# Replacements in a minibinder against endoribonuclease YbeY

The target was endoribonuclease YbeY from Bdellovibrionales, or possibly one domain of it.

Target sequence: MTIHFIKQGRYYIPKAFLKQALPSILKELKKAKLCPPAVKTQIHLVFVSSQKMKTINKKYRNKNKTTDILSFSLERGRSFGELVFDYSLVKKQALQNGHAIKQELLYLFIHGLLHLLGLDHEKSLKEEKRMYKIQDSIFASLQKK

Starting binder sequence: MFFFGLSEAEFVKEFKKLFKKAEKKKGIDIKKLFSEFEIDTDSEEVLYFIFYRLFHDLFEEFL

Predicted complex (target, then binder):
Amino acid sequence: MTIHFIKQGRYYIPKAFLKQALPSILKELKKAKLCPPAVKTQIHLVFVSSQKMKTINKKYRNKNKTTDILSFSLERGRSFGELVFDYSLVKKQALQNGHAIKQELLYLFIHGLLHLLGLDHEKSLKEEKRMYKIQDSIFASLQKK
Amino acid sequence: MFFFGLSEAEFVKEFKKLFKKAEKKKGIDIKKLFSEFEIDTDSEEVLYFIFYRLFHDLFEEFL
């Protein structure tokens, strides 16, 4: 699976780090029996301003506020989906959480992949716990590298 | 907008028409809008899906 990047403006994205992490993420997902369809050979990461994210979140989630990540499935073609990031919010969250932007992006990337695989933390408390348990386990696994 | 049964080329053509209509009616420079983005995909279909989502407010009156 290849990562394609679309950026609104001049954001510094650690592209090589995310590209190198993806095979390890997919390996851990496979252990959890969470495999993307074989035809889905691409994923699209879109980085936008908080103002743009707020308009998207209002339109598609009916929430008049920004958020750190949104995921959109693509049923047609080779793309597994679209992950939309609020870059400035992600940067702020990395600072608040005491880790580098690349680590915050990695954590959210895993989160977005789980959503594209059909996990939904808003559906129930049990599903929320399962999703975050898998997400945290994968993230911790990649930190030992 | 109808995506059902369209080929990739037909789909891209319909989105290009929609963007041109918005450019004429709202006086927006679509080339300038797209130039705000750094793009590393080779799929026009995916690109137009993403941009339709990013600029949905430009198309609300045409729906």

All structures and binding changes came from computational prediction, and none was measured.

## Trial 1: F37A+R53K

F37, on the binder's strand, rested against the target's K7 and Q8. R53, in binder helix 3, touched target Y60 and F72 and formed a salt bridge with E82. Together, F37A+R53K was predicted to bind far more weakly and was dropped. The variant had no reliable placement on the target. Losing the aromatic ring or arginine's broad guanidinium group could have been responsible.

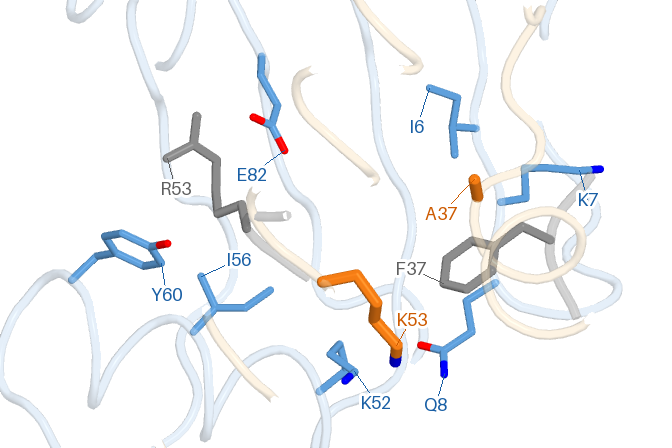
F37A+R53K overlaid on the parent's pose, with old side chains gray, new ones orange and target residues, including K7, Q8, Y60 and E82, blue. Only one of the repeated predictions is pictured each time, with dashes for its possible hydrogen bonds; the discussion ignores those that don't recur across predictions.

## Trial 2: E45A

E45, in binder helix 3, lay against target R76 and paired with its charge. Replacement by alanine was predicted to be harmless, and the parent sequence stayed unchanged. A45 made no lasting contact and binder F49 also left R76, while binder H56 gained a hydrogen bond to the backbone of target T55. The salt bridge appeared dispensable, as charge pairs competing with water often are.

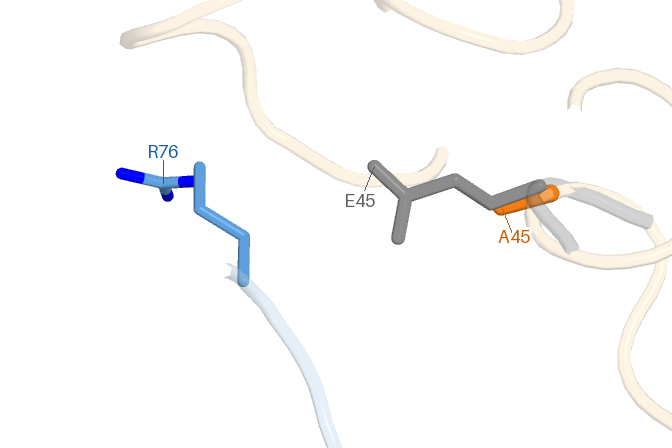
E45A beside target R76.

## Trial 3: F11Y+S43N

Neither F11 in binder helix 1 nor S43 in the loop after the strand had a steady target partner. F11Y+S43N outperformed the parent sequence in silico and took its place. N43 hydrogen-bonded to target Q42, whereas Y11 only grazed target R76. Nearby, binder F37, T41 and V46 gained packing against target I6, H44 and L74, respectively. The longer asparagine may have anchored the loop, although neither replacement was tested alone.

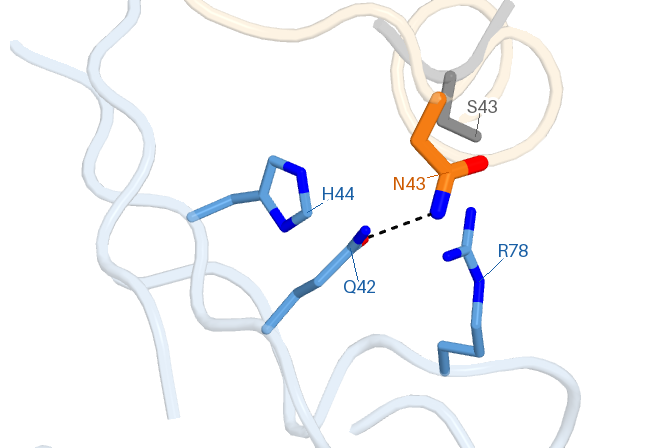
S43N with target Q42, H44 and R78.

## Trial 4: R53F

Phenylalanine replaced the binder arginine that touched target Y60 and F72 and bridged to E82. Predicted binding was about the same, so the parent sequence kept R53. F53 still met Y60 and F72 and reached target V84, but lost E82. Hydrophobic packing may have compensated for the salt bridge, suggesting that this aromatic patch did not strictly require a positive charge.

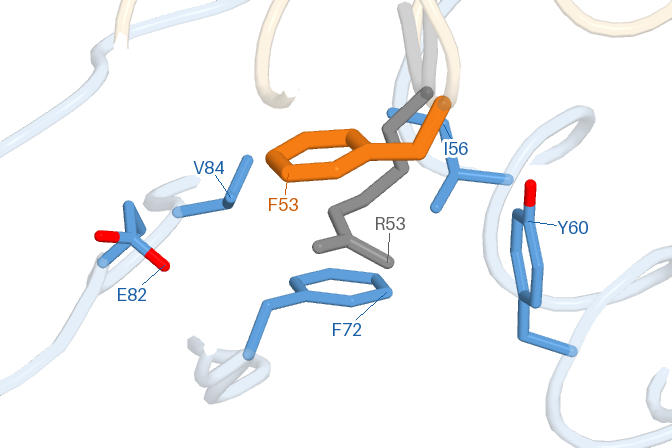
R53F among target Y60, F72, E82 and V84.

## Trial 5: D40I

D40, on the binder's strand, lay against target F5 and made backbone hydrogen bonds with F5 and H4. Isoleucine performed comparably in silico and was not adopted. I40 lost the H4 bond, kept the F5 pairing and touched target K15, while binder T41 picked up target H4 and I6. Strand pairing uses main-chain atoms, which probably explained the tolerance for such different chemistry.

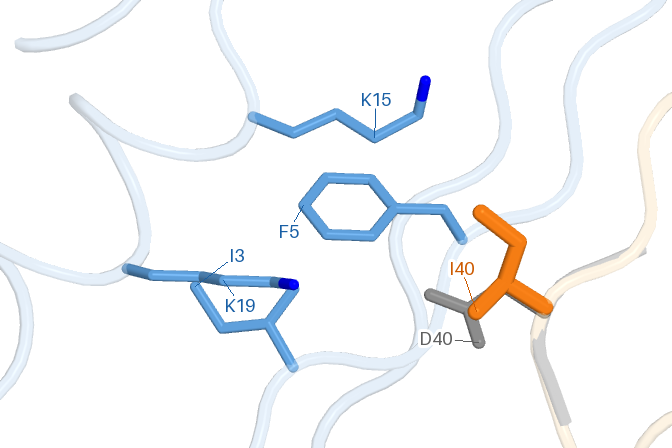
D40I near target F5 and K15.

## Trial 6: L6I+L54Y

Binder loop residue L6 made a backbone hydrogen bond to target R76. L54, in helix 3, made one to target K52 and also touched target V46. L6I+L54Y was predicted to be very harmful and was discarded. No dependable bound arrangement emerged. Tyrosine may have been too bulky for the leucine's site, but an effect of isoleucine on the loop could not be excluded.

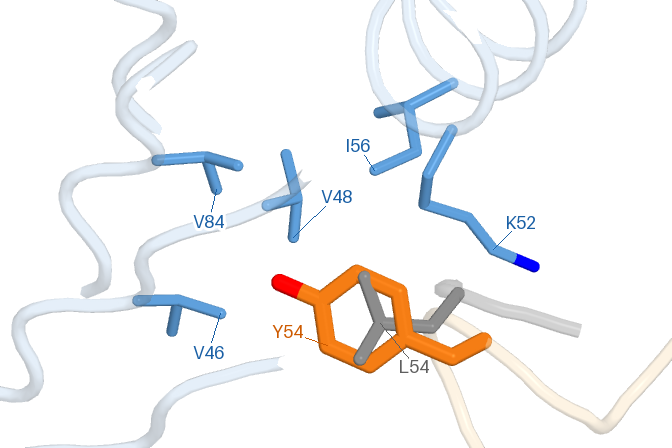
L54Y with target V46, V48, K52 and I56.

## Trial 7: L6F

This trial changed only binder L6, with its backbone bond to target R76, to phenylalanine. The variant was predicted to bind about as tightly as the parent sequence, which was retained. F6 preserved the bond, plausibly because it did not depend on the side chain. Elsewhere, a salt bridge between binder E60 and target K59 disappeared without evident cost.

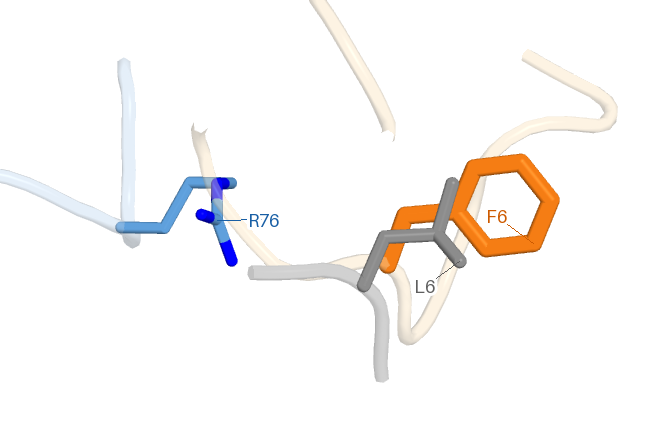
L6F next to target R76.

## Trial 8: E60H

Histidine replaced E60, the binder's helix 3 partner for target K59. The variant underperformed in silico and was set aside. H60 found no steady partner, and binder L6 and E45 lost their hold on target R76. A mostly neutral histidine would pair poorly with lysine. However, the same bridge had vanished harmlessly in trial 7, so the wider rearrangement may also have mattered.

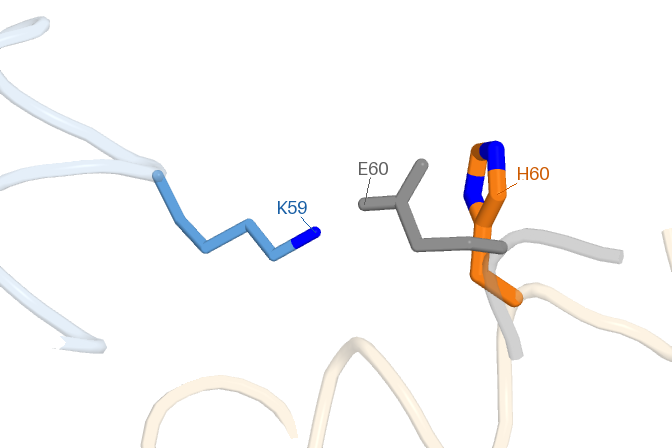
E60H beside target K59.

## Trial 9: E60D

The same binder glutamate, paired with target K59, was next shortened to aspartate. This replacement was predicted to be harmless, though it was not carried forward. D60 maintained the salt bridge, and binder H56 gained a hydrogen bond to the backbone of target T55. Comparison with histidine suggested that negative charge mattered more here than exact length.

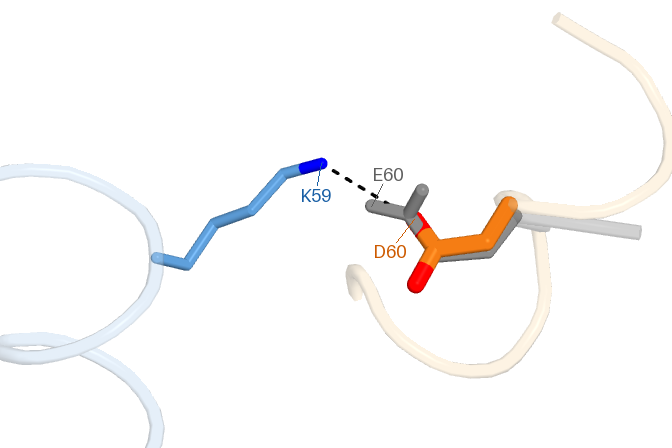
E60D beside target K59.

## Trial 10: F37H+E38L+E45R+E60F

On the binder's strand, F37 touched target I6, K7 and Q8, while E38 paired with the K7 backbone and bridged to K7 and K15. Binder E45 and E60 bridged to target R76 and K59. F37H+E38L+E45R+E60F underperformed severely in silico and was rejected. Its position on the target was uncertain. Removing several acids facing basic residues, and putting arginine near R76, probably spoiled the charge match, although no single replacement could be blamed.

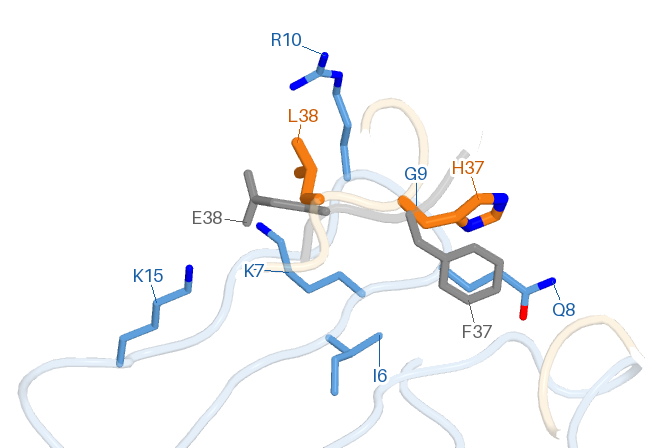
F37H+E38L with target I6, K7, Q8 and K15.

## Trial 11: E36K+E45N+R53E+E60F

E36, in binder helix 2, shared a main-chain hydrogen bond with target G9. Binder E45, R53 and E60 formed salt bridges with target R76, E82 and K59, respectively. With E36K+E45N+R53E+E60F, the design was predicted to bind much more weakly, and the parent sequence stood. There was no trustworthy complex to inspect. Repulsion between the new E53 and target E82 was one plausible cause among several.

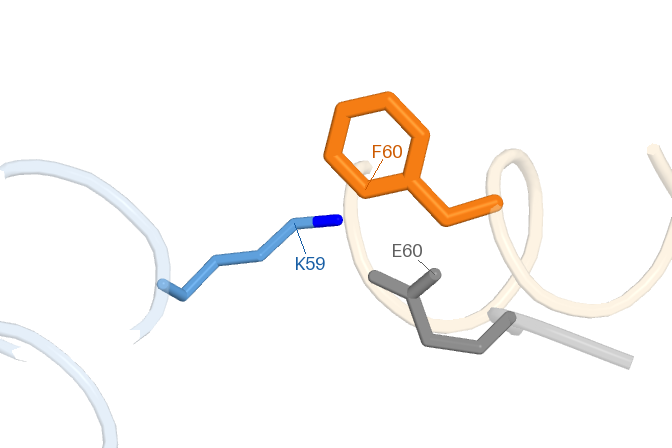
E60F near target K59, with the variant overlaid on the parent's pose.

## Trial 12: E38Q+D40N

Amides replaced both acids on the binder's strand: E38, which bridged to target K7 and K15, and D40, which contacted target H4 and F5. The pair was predicted to be highly harmful and was not kept. The binder could not be placed with confidence. Because D40I had been tolerated, suspicion fell on E38Q or on neutralizing both positions at once beside the target's lysines.

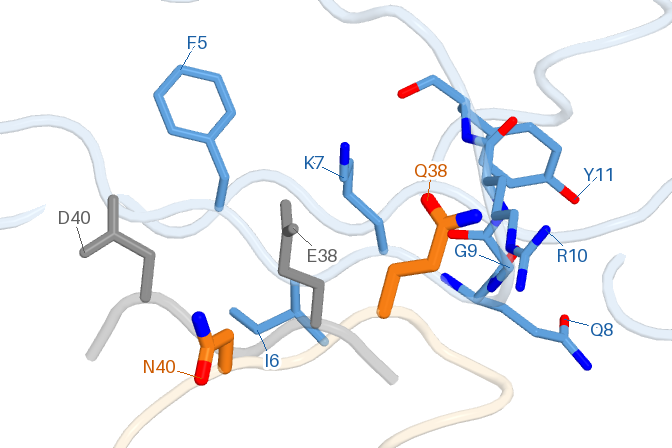
E38Q+D40N overlaid on the parent's pose, alongside target F5, I6, K7 and Q8.

## Trial 13: L6N+F37H+E38I+E45D

Binder L6 and E45 both held target R76, while F37 and E38 ran along the target strand around K7. L6N+F37H+E38I+E45D was predicted to bind more weakly and was dropped. N6 and D45 both lost R76. H37 kept target K7 and Q8 but lost I6, and I38 kept its backbone pairing and touched target R10 but formed no salt bridges. Binder E36 also released target G9. These scattered losses apparently outweighed gains such as a bridge from binder D40 to target K15.

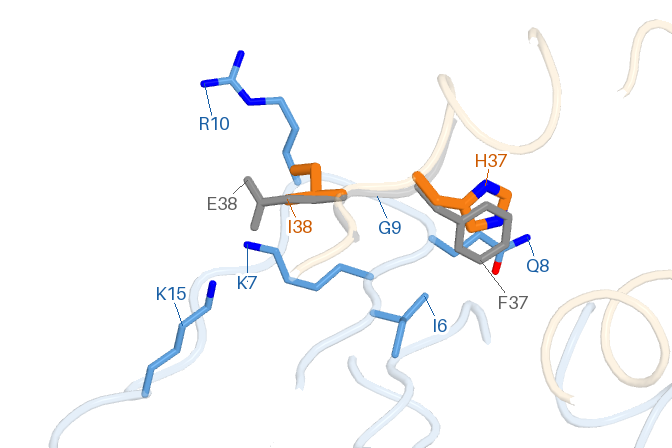
F37H+E38I with target K7, Q8, R10 and K15.

## Trial 14: F37L

Leucine alone replaced binder F37, whose ring lay across target I6, K7 and Q8. The variant underperformed by a wide margin in silico, so F37 stayed. No convincing binding position remained. Since leucine is also hydrophobic, the site probably favored a flat aromatic ring. That reading fitted trial 13, where histidine kept some of the contacts, and suggested that F37A could have sufficed to explain trial 1.

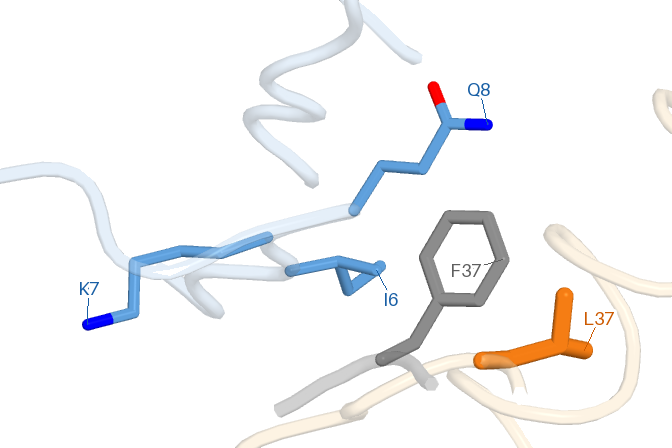
F37L against target I6, K7 and Q8.

## Trial 15: R53K+L54E

In binder helix 3, R53 contacted target Y60, F72 and E82, and its neighbor L54 touched target V46. R53K+L54E was predicted to bind far more weakly and was discarded. The resulting complex was too uncertain to assign contacts. Placing glutamate against a hydrophobic surface was a likely penalty, and lysine may have packed less well than arginine, but R53K was never tested alone.

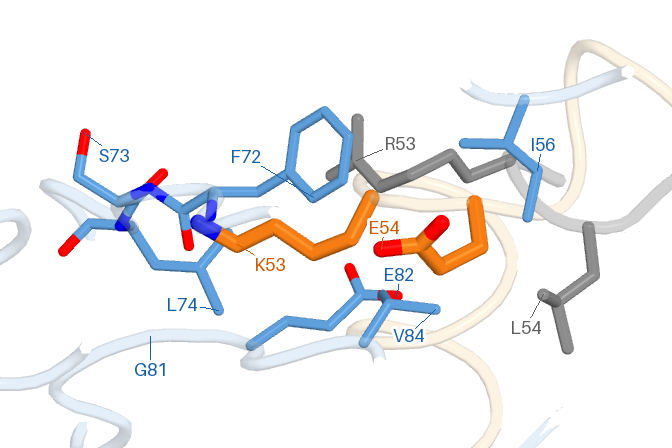
R53K+L54E overlaid on the parent's pose, near target I56, F72, E82 and V84.

## Trial 16: D40E

Binder D40, bonded to target H4 and F5, was lengthened by one methylene group to glutamate. The replacement was predicted to be helpful and entered the parent sequence. E40 kept the F5 pairing and added packing and a salt bridge with target K15. Binder T41 gained target H4 and I6, and binder L47 also met I6. D40I had produced similar T41 contacts without benefit, so the likeliest advantage was a negative charge with easier reach to K15.

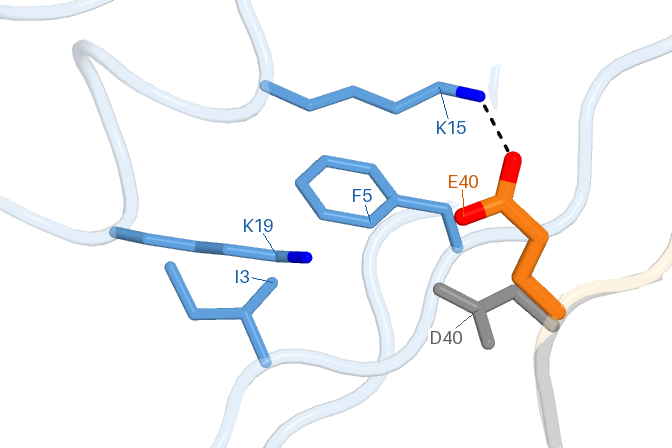
D40E near target F5 and K15.

## Trial 17: F4N+F37Y+D42P+V46A

In the binder's loops, F4 had no steady partner and D42 only brushed target H4. Binder F37 covered target I6, K7 and Q8, and binder V46, in helix 3, touched target H44 and L74. F4N+F37Y+D42P+V46A was predicted to bind more tightly and became the parent sequence. Y37 preserved the ring's contacts, P42 settled against H4, A46 kept only H44, and N4 remained unengaged. Proline may have stiffened the loop in a useful shape, but the individual contributions were unresolved.

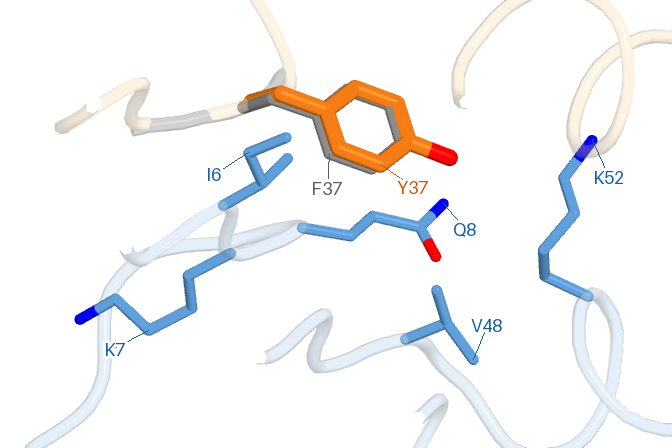
F37Y with target I6, K7 and Q8.

## Trial 18: Y11F+N43S+A46V+L47I

Binder Y11 now leaned on target R76, N43 hydrogen-bonded to target Q42, and A46 and L47 in helix 3 touched target H44 and I6, respectively. Y11F+N43S+A46V+L47I, which restored three starting residues, was predicted to be very harmful and was rejected. F11 and V46 kept their partners, but S43 and I47 lost theirs. Farther along, binder L54 and E60 lost target I56 and K59. The contacts pointed toward positions 43 and 47, perhaps through a shift of helix 3, without isolating either.

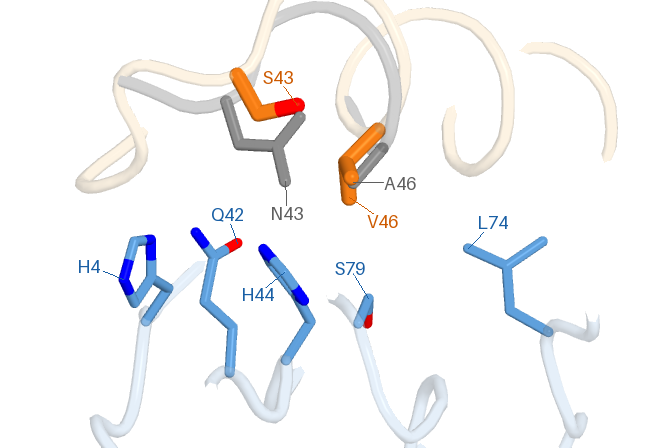
N43S+A46V with target Q42, H44 and L74.

## The resulting design

The best design came from trial 17 and carried F4N+F11Y+F37Y+D40E+D42P+S43N+V46A. It was predicted to bind far more tightly than the starting binder, with a confidently modelled interface.

Final sequence: MFFNGLSEAEYVKEFKKLFKKAEKKKGIDIKKLFSEYEIETPNEEALYFIFYRLFHDLFEEFL

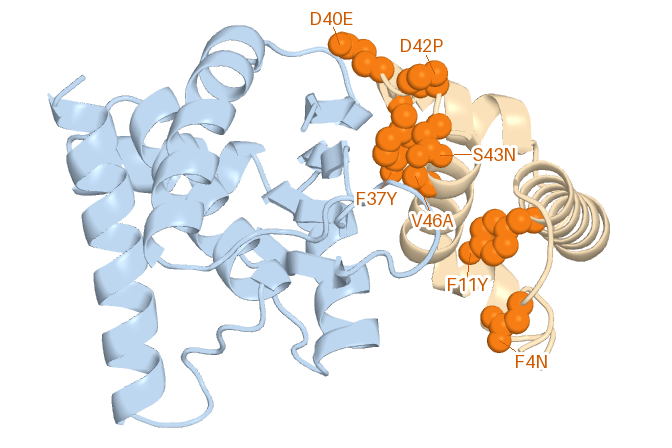
The whole final complex, with the target pale blue, the binder pale orange and side chains that differ from the start as orange spheres.

## What this target wanted from a binder

The predictions favored a binder strand paired with the target's backbone at F5 and K7. On that strand, they preferred phenylalanine or tyrosine at position 37 and glutamates at 38 and 40, facing target K7 and K15. In the following loop, T41, P42 and N43 engaged target H4, H44 and Q42, although P42 and N43 each arrived alongside other replacements.

Binder helix 3 supplied the other main surface. The favored design had hydrophobic residues at 47, 50, 51 and 54, over target I6, V46 and I56. Position 53 accepted arginine or phenylalanine against target Y60 and F72, and position 60 suited either acid opposite target K59. Binder positions 6 and 45 tolerated the single replacements tried.

The predictions argued most directly against leucine at 37 and histidine at 60. Combined replacements also cautioned, less specifically, against neutralizing both strand acids, reversing charges at salt bridges, putting tyrosine or glutamate at 54, and disturbing N43 and L47 together.